Scientist: The target is a dinitrogenase iron-molybdenum cofactor biosynthesis domain-containing protein from Candidatus Methanomassiliicoccus intestinalis: MKLCVSAEDPELESLVAEEFGHADYFIIYDSETREWNAYPNEATISAEGSGIMAAEQVVKLGPEVVLTGFVGPHGKKILEDAGIKLVFDEDGTVRSSIDRWLKKQ

The starting binder is an antibody Fv: VH: EVQLVESGGGVVQPGRSLRLSCAASGFTDDDGSMHWVRQAPGKGPEWVAVISSIIDLKHSADSVKGRFTISRDNSFNTLYLQMNSLGPEDTAVYYCARAAILYSERESSIVLQFWGQGTLVTVSS VL: QSVLTQPPSVSGAPGQRVTISCTGSSSNIGGGNDVHWYQQLPGRAPKLLIFDNNKRPSGVPDRFSGSKSGTSASLAITGLQTEDEAYYYCQSTGSNPLYKVFGGGTKVTVL

Backbone model:
């Protein structure tokens, strides 16, 4: 399963970013291979970021689940329209968020 | 209150084409992705194709790729399935289905909650 | 996309418990994808019965329950009633979250 976590920094020990659209990075983690990559959020790199731009980027990265604190209403609709499951109120490190969610499965 | 109604099924010879329609009514928003799911006699459902409602993504099953095309009317109340090069393996009841967002605790889920009654396509010589 | 495997039929007397298995692979259920269950009465469209492995939509009786472990899922019906005689299908996703995979279905017969 391919997971996406909104992150403050590009590492698994980074903190989960509370607001999806304003995260500095998206970490894509494959739960089967345990391989992962970090991608800068293009919405925060551009002059004016939006939840829409961040959601569109994440849809292209192709995760099945997003772990985050919260998502703005427009970004949420885009992620859900792509069939992506959303898991809210995540905190701590990216690694701990991933481990916590996978353990509940 | 919400309703999905399929039409356009019938009996056709192998190699022919059909176009299915699905009329949607009673929905208060346009957010749900639309799917075609077919069910051959005596078998389980087989997912056929999806079109998303906001970002206009389209996907189809490998078994129909290149032969079937999903589309929708810009009024967003009608879904279509263009079926070309039909064979006996395409004989099924074709359902139109719409995703709903179901919430539980801290999670959202996208689930095929709304289904029409189906339209029968029979491919025989 | 993978086909999920279900037993073709199960049966039970009124009041008994029946279970229906749903076996997938690492590309679907075993990859951590959720399992949903549908009830299909003869001549009718499928109706959502369980979502996200073990959650019931509003209006579904609590005698229906689900679970998931490893590459498999299970639907249980307790207090079996005559109106439970139907086909039951499991559903999950493949590697793309918009792609759906279904089980072959299980006929529940009430004796």
């Amino acid at each position: 399963m391919k997971l996406c976590v909104s992150a403050e920094d590009p590492e698994l020990e980074s903190l989960v970013a509370e607001e999806f659209g304003h995260a500095d990075y998206f970490i894509i983690y494959d739960s089967e291979t345990r391989e992962w990559n970090a991608y800068p959020n293009e919405a925060t790199i551009s002059a004016e970021g939006s939840g829409i731009m961040a959601a569109e980027q994440v849809v292209k990265l192709g995760p099945e689940v997003v772990l985050t604190g919260f998502v703005g209403p427009h970004g949420k609709k885009i992620l859900e329209d792509a069939g992506i499951k959303l898991v809210f109120d995540e905190d701590g490190t990216v690694r701990s968020s991933i481990d916590r969610w996978l353990k509940k499965q | 209150e919400v309703q999905l109604v399929e039409s356009g099924g019938g009996v056709v010879q192998p190699g022919r084409s059909l176009r299915l329609s699905c009329a949607a009514s009673g929905f208060t928003d346009d957010d749900g992705s639309m799917h075609w799911v077919r069910q051959a006699p005596g078998k389980g459902p087989e997912w056929v194709a999806v079109i998303s409602s906001i970002i206009d993504l389209k996907h189809s099953a490998d078994s129909v790729k290149g032969r079937f095309t999903i589309s929708r009317d810009n009024s967003f109340n009608t879904l279509y399935l263009q079926m070309n090069s039909l064979g006996p393996e395409d004989t099924a009841v074709y359902y139109c289905a719409r995703a709903a967002i179901l919430y539980s605790e801290r999670e959202s889920s996208i689930v095929l909650q709304f289904w029409g009654q189906g339209t029968l396509v029979t491919v025989s010589s | 996309q993978s086909v999920l495997t279900q037993p073709p039929s199960v049966s039970g007397a009124p009041g008994q418990r029946v279970t229906i298995s749903c076996t997938g692979s690492s590309s679907n259920i075993g990859g951590g994808n959720d399992v949903h269950w549908y009830q299909q009465l003869p001549g009718r469209a499928p109706k959502l019965l369980i979502f996200d492995n073990n959650k019931r939509p509003s209006g579904v009786p609590d005698r229906f329950s689900g679970s998931k472990s490893g590459t498999s899922a299970s639907l249980a019906i307790t207090g079996l009633q005559t109106e439970d005689e139907a086909y039951y299908y499991c559903q999950s996703t493949g590697s793309n979250p918009l792609y759906k995979v279904f089980g072959g279905g299980t006929k529940v017969t009430v004796l």

Where do they meet?

Colleague: All the structures and binding changes here are computed predictions, not experimental observations. H: and L: mark the heavy and light chains, each numbered sequentially, and residues without a prefix are the target's. CDR-H2 sits against a helix carrying Lys77, Glu80 and Asp81. CDR-H3 reaches from that helix along the strand of Lys85, Leu86 and Val87 to the loop beyond. The light chain touches Met1, Glu64 and the stretch from Ala82 to Lys85.

Scientist: How would binding shift with valine in place of L:Asp34?

Colleague: It would probably not shift, so the starting design stays. The CDR-L1 aspartate forms a salt bridge with Lys85, whereas valine only grazes Gln105. Lys85 also pairs with H:Glu107 and L:Asp52, which may make one partner dispensable.

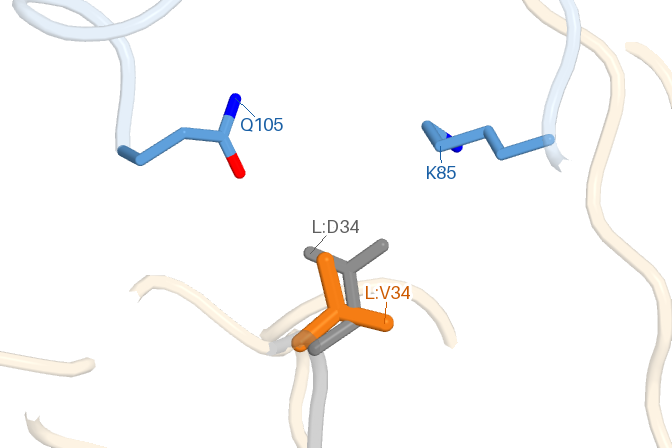
Valine in place of L:Asp34 near Lys85 and Gln105, with the old side chain gray, the new one orange and the target's residues blue. In every panel, a dashed line is a polar contact in that particular model; the text follows the consensus of the predictions, so the two can differ.

Scientist: Does arginine in place of H:Glu107 strengthen the predicted hold on the target?

Colleague: No, predicted binding gets weaker, and the mutation is dropped. This CDR-H3 glutamate pairs with Lys85 and rests against Val87. Arginine loses both contacts and brings a positive charge close to the lysine, so repulsion is a likely cause. Nearby, H:Ser109 loses its hydrogen bond to Lys85, and H:Ile110 shifts from Glu80 toward Lys85.

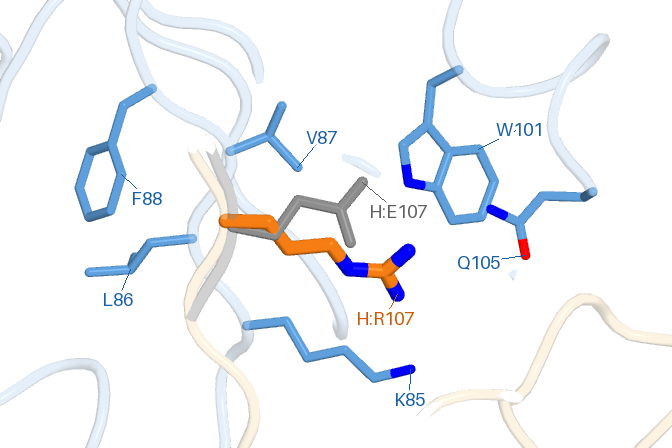
Arginine in place of H:Glu107, with Lys85, Val87 and neighboring target residues.

Scientist: Does a variant with lysine in place of H:Arg106, leucine in place of H:Ile110 and isoleucine in place of L:Leu98 bind less well than the starting design?

Colleague: Yes, far less well in the prediction, so it is set aside. In CDR-H3, lysine keeps the backbone pairing with Phe88 but loses arginine's salt bridge to Glu90 and its other hydrogen bonds to the Phe88 and Asp89 backbone. H:Leu110 leaves Glu80 and Gly83 for Asp81, while H:Ile54 and H:Ile55 lose their backbone hydrogen bonds to that aspartate. L:Ile98 still touches Ala82. Disturbing the grip on Asp81 may be costly, but no single mutation can be blamed.

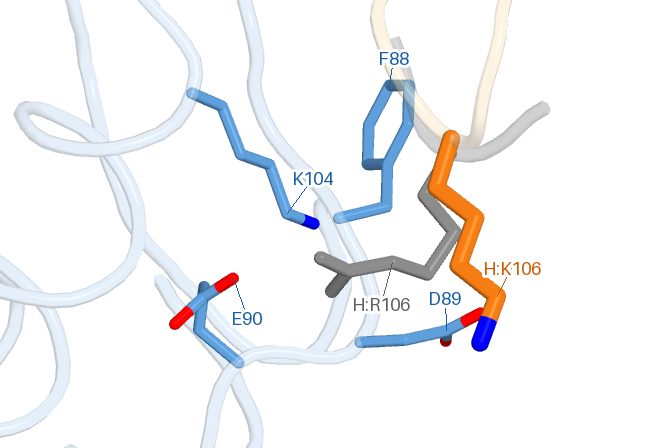
Lysine in place of H:Arg106, with Phe88, Asp89, Glu90 and Lys104.

Scientist: Where does glutamate in place of L:Asp34 belong: stronger binder, weaker binder or no change?

Colleague: No change is predicted, and aspartate stays. The longer acid keeps the Lys85 salt bridge and adds packing against Lys85 and Trp101. With valine also neutral, this position appears tolerant.

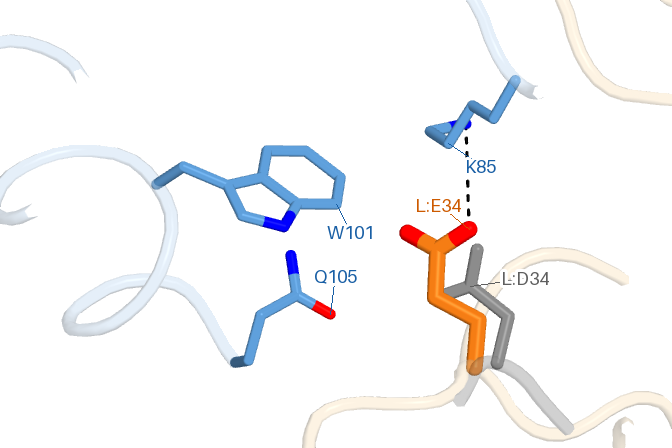
Glutamate in place of L:Asp34, with Lys85, Trp101 and Gln105.

Scientist: Is lysine in place of L:Asn33 enhancing, neutral or detrimental for predicted affinity?

Colleague: Enhancing, in the model, and this becomes the best design so far. The CDR-L1 asparagine lies against Met1. Lysine keeps that contact, and its long, positively charged side chain also forms a salt bridge with Glu64. That pairing may contribute, though one comparison cannot show that it is necessary.

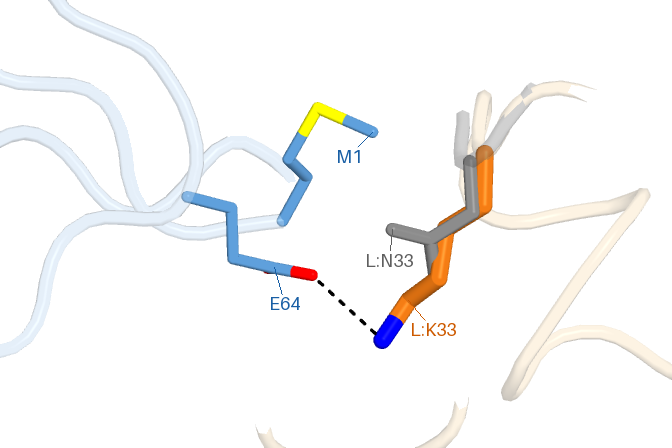
Lysine in place of L:Asn33, with Met1 and Glu64.

Scientist: What happens to binding with glutamate in place of H:Asp29, arginine in place of H:Ser33 and aspartate in place of H:Glu105?

Colleague: It would likely weaken, so none is kept. In CDR-H1, position 29 loses a salt bridge to Lys77, and the arginine hydrogen-bonds to the Glu80 backbone where serine only brushed Asp81. Position 105, in CDR-H3, makes no lasting contact either way. Elsewhere, L:Leu98 comes off Gly83 and H:Glu107 gains a hydrogen bond to Trp101. The bulky arginine might crowd the helix, but this variant doesn't isolate it.

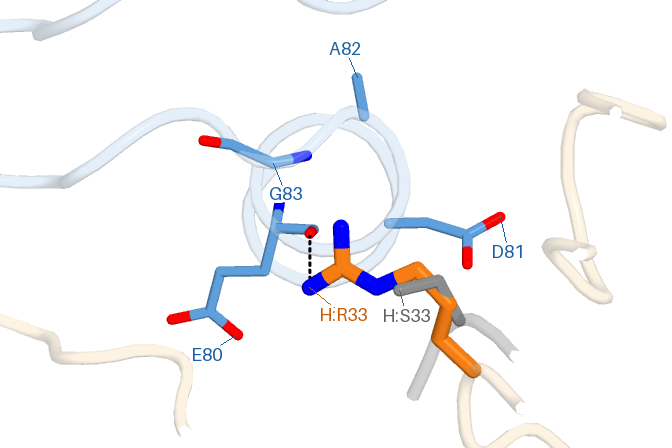
Arginine in place of H:Ser33, with Glu80, Asp81, Ala82 and Gly83.

Scientist: Does glutamate in place of H:Asp29, on its own, strengthen binding?

Colleague: No, predicted binding stays roughly where it was, and aspartate remains. The Lys77 salt bridge disappears again, and H:Ile55 loses its packing on Asp81. That bridge therefore seems expendable, and the previous setback probably involves the other mutations, separately or in combination.

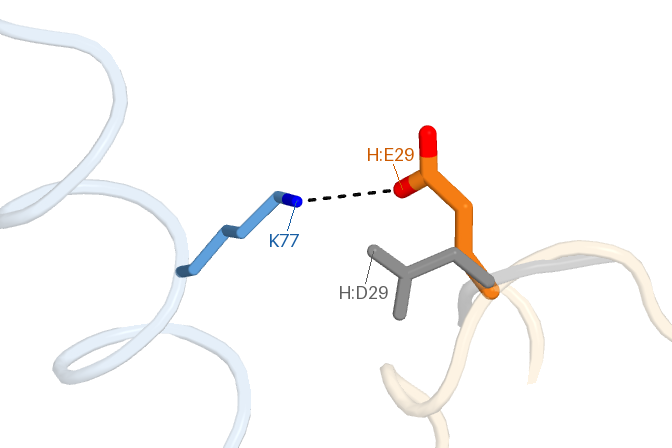
Glutamate in place of H:Asp29, with Lys77.

Scientist: Does the variant with tyrosine in place of H:Ile101 bind less well than the best design so far?

Colleague: Yes, it is predicted to bind less well, so isoleucine stays. Both side chains lie against Glu80 from CDR-H3, and the contacts don't explain the difference. The larger ring may fit the space poorly.

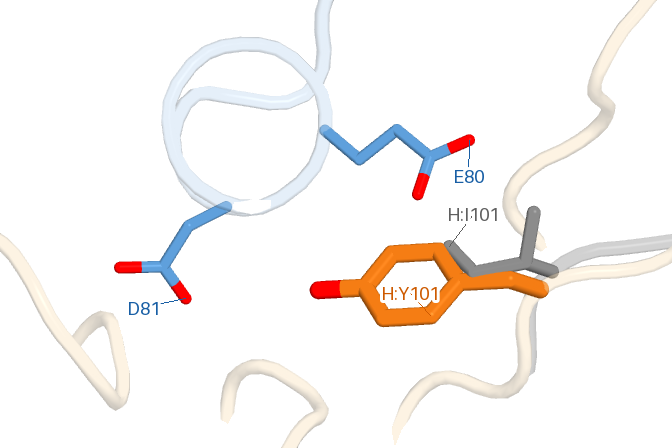
Tyrosine in place of H:Ile101, with Glu80 and Asp81.

Scientist: How would you sort tyrosine in place of H:Ile55: stronger, weaker or no change?

Colleague: No change, by the prediction, and it isn't adopted. This CDR-H2 isoleucine nestles against Val59, Ile78, Asp81 and Ala82, and its backbone hydrogen-bonds to Asp81. Tyrosine keeps only the Ile78 contact, but packs against Glu56 and hydrogen-bonds to it, while H:Ile54 also reaches Ile78. The gains may offset the losses.

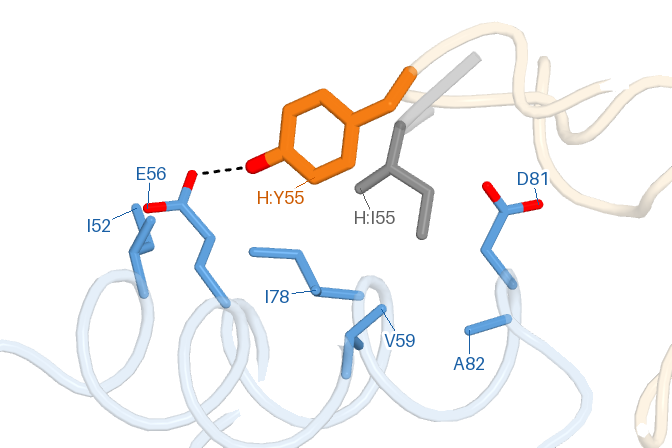
Tyrosine in place of H:Ile55, with Glu56, Val59, Ile78, Asp81 and Ala82.

Scientist: How would you classify glutamine in place of H:Asp31: enhancing, neutral or detrimental?

Colleague: Neutral for computed affinity, so aspartate stays. Both residues touch Lys77 from CDR-H1. The uncharged amide adds a hydrogen bond to Glu80, while H:Ser108 loses a backbone hydrogen bond to Lys85. An extra polar contact need not pay, since it often replaces one with water.

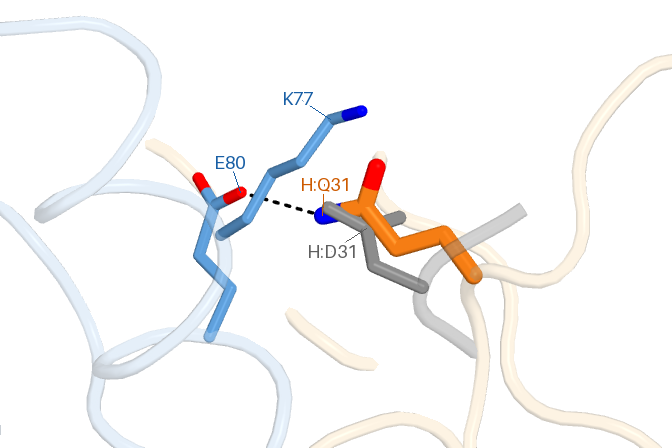
Glutamine in place of H:Asp31, with Lys77 and Glu80.

Scientist: How would binding respond to glutamine in place of H:Glu107?

Colleague: It would probably hold steady, and glutamate is retained. Salt bridges to Lys85 and Lys104 give way to a hydrogen bond with Lys85, and the Val87 packing survives. Given the arginine result, I infer that this position can do without a negative charge but dislikes a long, positive side chain.

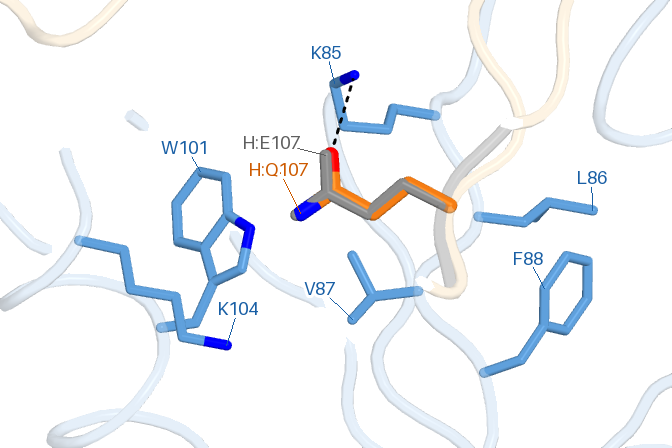
Glutamine in place of H:Glu107, with Lys85, Val87, Lys104 and neighboring target residues.

Scientist: Do valine in place of H:Ile55, glycine in place of H:Asp56 and lysine in place of H:Arg106 together tighten the hold?

Colleague: No, modelled binding is about the same, and they are not carried forward. Valine touches fewer residues but keeps Ile78 and the backbone bond to Asp81. Glycine skims Asp81, where aspartate had no stable contact. Lysine again gives up the Glu90 salt bridge while keeping the Phe88 backbone pairing. So lysine here is tolerable in at least one setting, which suggests the earlier large loss involved H:Leu110 or L:Ile98.

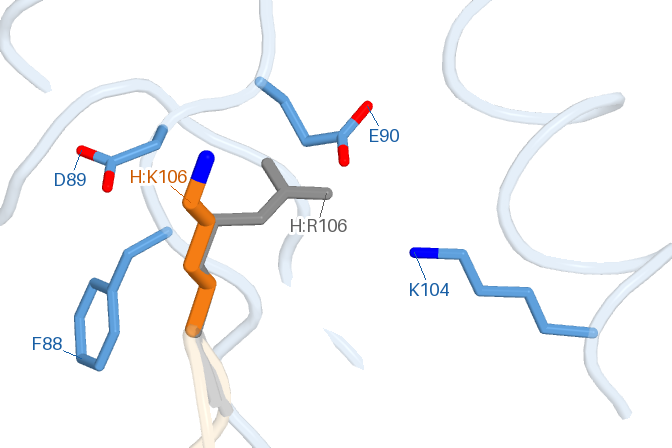
Lysine in place of H:Arg106, with Phe88, Asp89, Glu90 and Lys104.

Scientist: Does the variant with aspartate in place of L:Lys33 bind less well than the best design so far?

Colleague: No, it is expected to bind about as well, and lysine stays. Aspartate loses the Met1 contact and the salt bridge, and puts a like charge near Glu64. However, L:Gly31 gains a hydrogen bond to Ser31, and L:Gly32 and L:Asp34 gain bonds to Gln105. The loop may compensate by settling differently, so charge alone cannot account for this position.

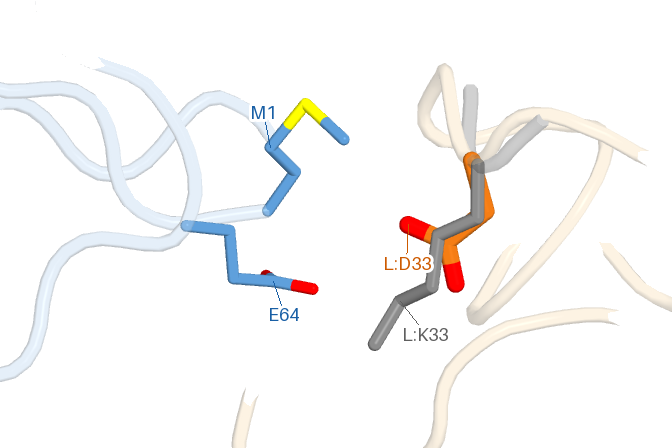
Aspartate in place of L:Lys33, with Met1 and Glu64.

Scientist: Which bin takes proline in place of H:Ile110: stronger binder, weaker binder or no change?

Colleague: Stronger binder, as predicted by the model, making this the best design so far. Proline keeps isoleucine's contacts with Glu80 and Gly83 and adds Ile84. H:Ser108 gains packing on Phe88 and L:Lys33 on Glu64, although H:Tyr103 and H:Ser108 each lose a hydrogen bond and H:Ile55 loses packing on Asp81. The compact ring may suit the turn between helix and strand, and may also stiffen CDR-H3.

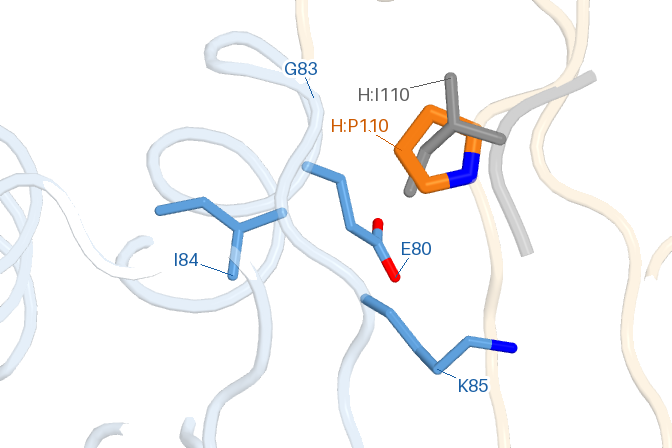
Proline in place of H:Ile110, with Glu80, Gly83, Ile84 and Lys85.

Scientist: Are leucine in place of H:Ile54, alanine in place of L:Gly31 and glycine in place of L:Asn96 together enhancing, neutral or detrimental?

Colleague: Enhancing for predicted affinity, and all three are kept. Leucine preserves the CDR-H2 contacts with Lys77 and Asp81. Where L:Gly31 only grazed Met1 and Glu32, alanine makes a backbone hydrogen bond to Ser31, and its neighbors L:Gly32 and L:Asp34 bond to Gln105. In CDR-L3, L:Gly96 just reaches Glu64, where asparagine had no lasting contact. A better-seated CDR-L1 may help, but similar bonds appeared with L:Asp33 without a net gain, and no one mutation can take the credit.

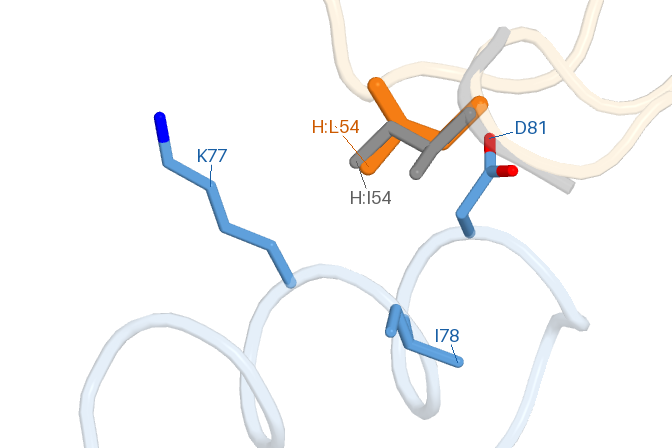
Leucine in place of H:Ile54, with Lys77, Ile78 and Asp81.

Scientist: Which design is best overall?

Colleague: That last variant, which is predicted to bind far better than the start, with a confidently modelled interface. It carries H:Leu54, H:Pro110, L:Ala31, L:Lys33 and L:Gly96: VH: EVQLVESGGGVVQPGRSLRLSCAASGFTDDDGSMHWVRQAPGKGPEWVAVISSLIDLKHSADSVKGRFTISRDNSFNTLYLQMNSLGPEDTAVYYCARAAILYSERESSPVLQFWGQGTLVTVSS VL: QSVLTQPPSVSGAPGQRVTISCTGSSSNIGAGKDVHWYQQLPGRAPKLLIFDNNKRPSGVPDRFSGSKSGTSASLAITGLQTEDEAYYYCQSTGSGPLYKVFGGGTKVTVL

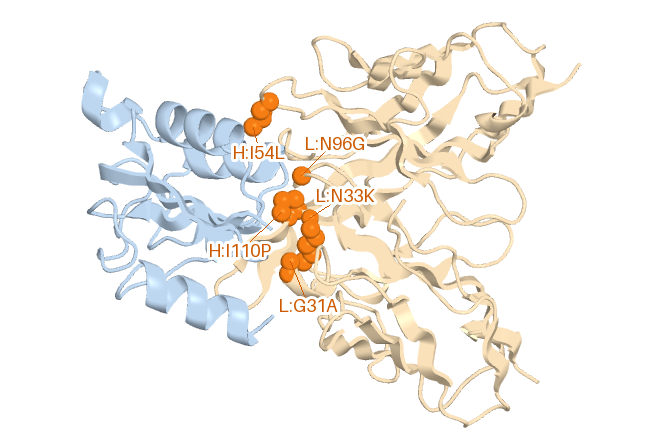
The final complex, with the target pale blue, the binder pale orange and the side chains that differ from the start as orange spheres.

Scientist: So what does this target want from a binder?

Colleague: The predictions favor a grip on both the helix and the adjoining strand. CDR-H2 holds Asp81 through backbone hydrogen bonds, with aliphatic side chains at H:54 and H:55 against Lys77 and Ile78. CDR-H3 pairs its backbone with Leu86 and Phe88 through H:Ser108 and H:Arg106. Lys85 is met by acidic or neutral polar groups, with glutamate or glutamine serving at H:107.

The individual mutations predicted to help are proline at H:110, against Gly83 and Ile84, and lysine at L:33, beside Met1 and Glu64, though aspartate does about as well there. Positions H:29, H:31, H:55 and L:34 tolerate the substitutions tried.

The predictions argue against arginine at H:107 and tyrosine at H:101. They also counsel caution with H:Arg33, H:Asp105, H:Leu110 and L:Ile98, which appear only in combinations predicted to weaken binding. Overall, they favor preserving the backbone bonds and a close fit over simply adding polar contacts.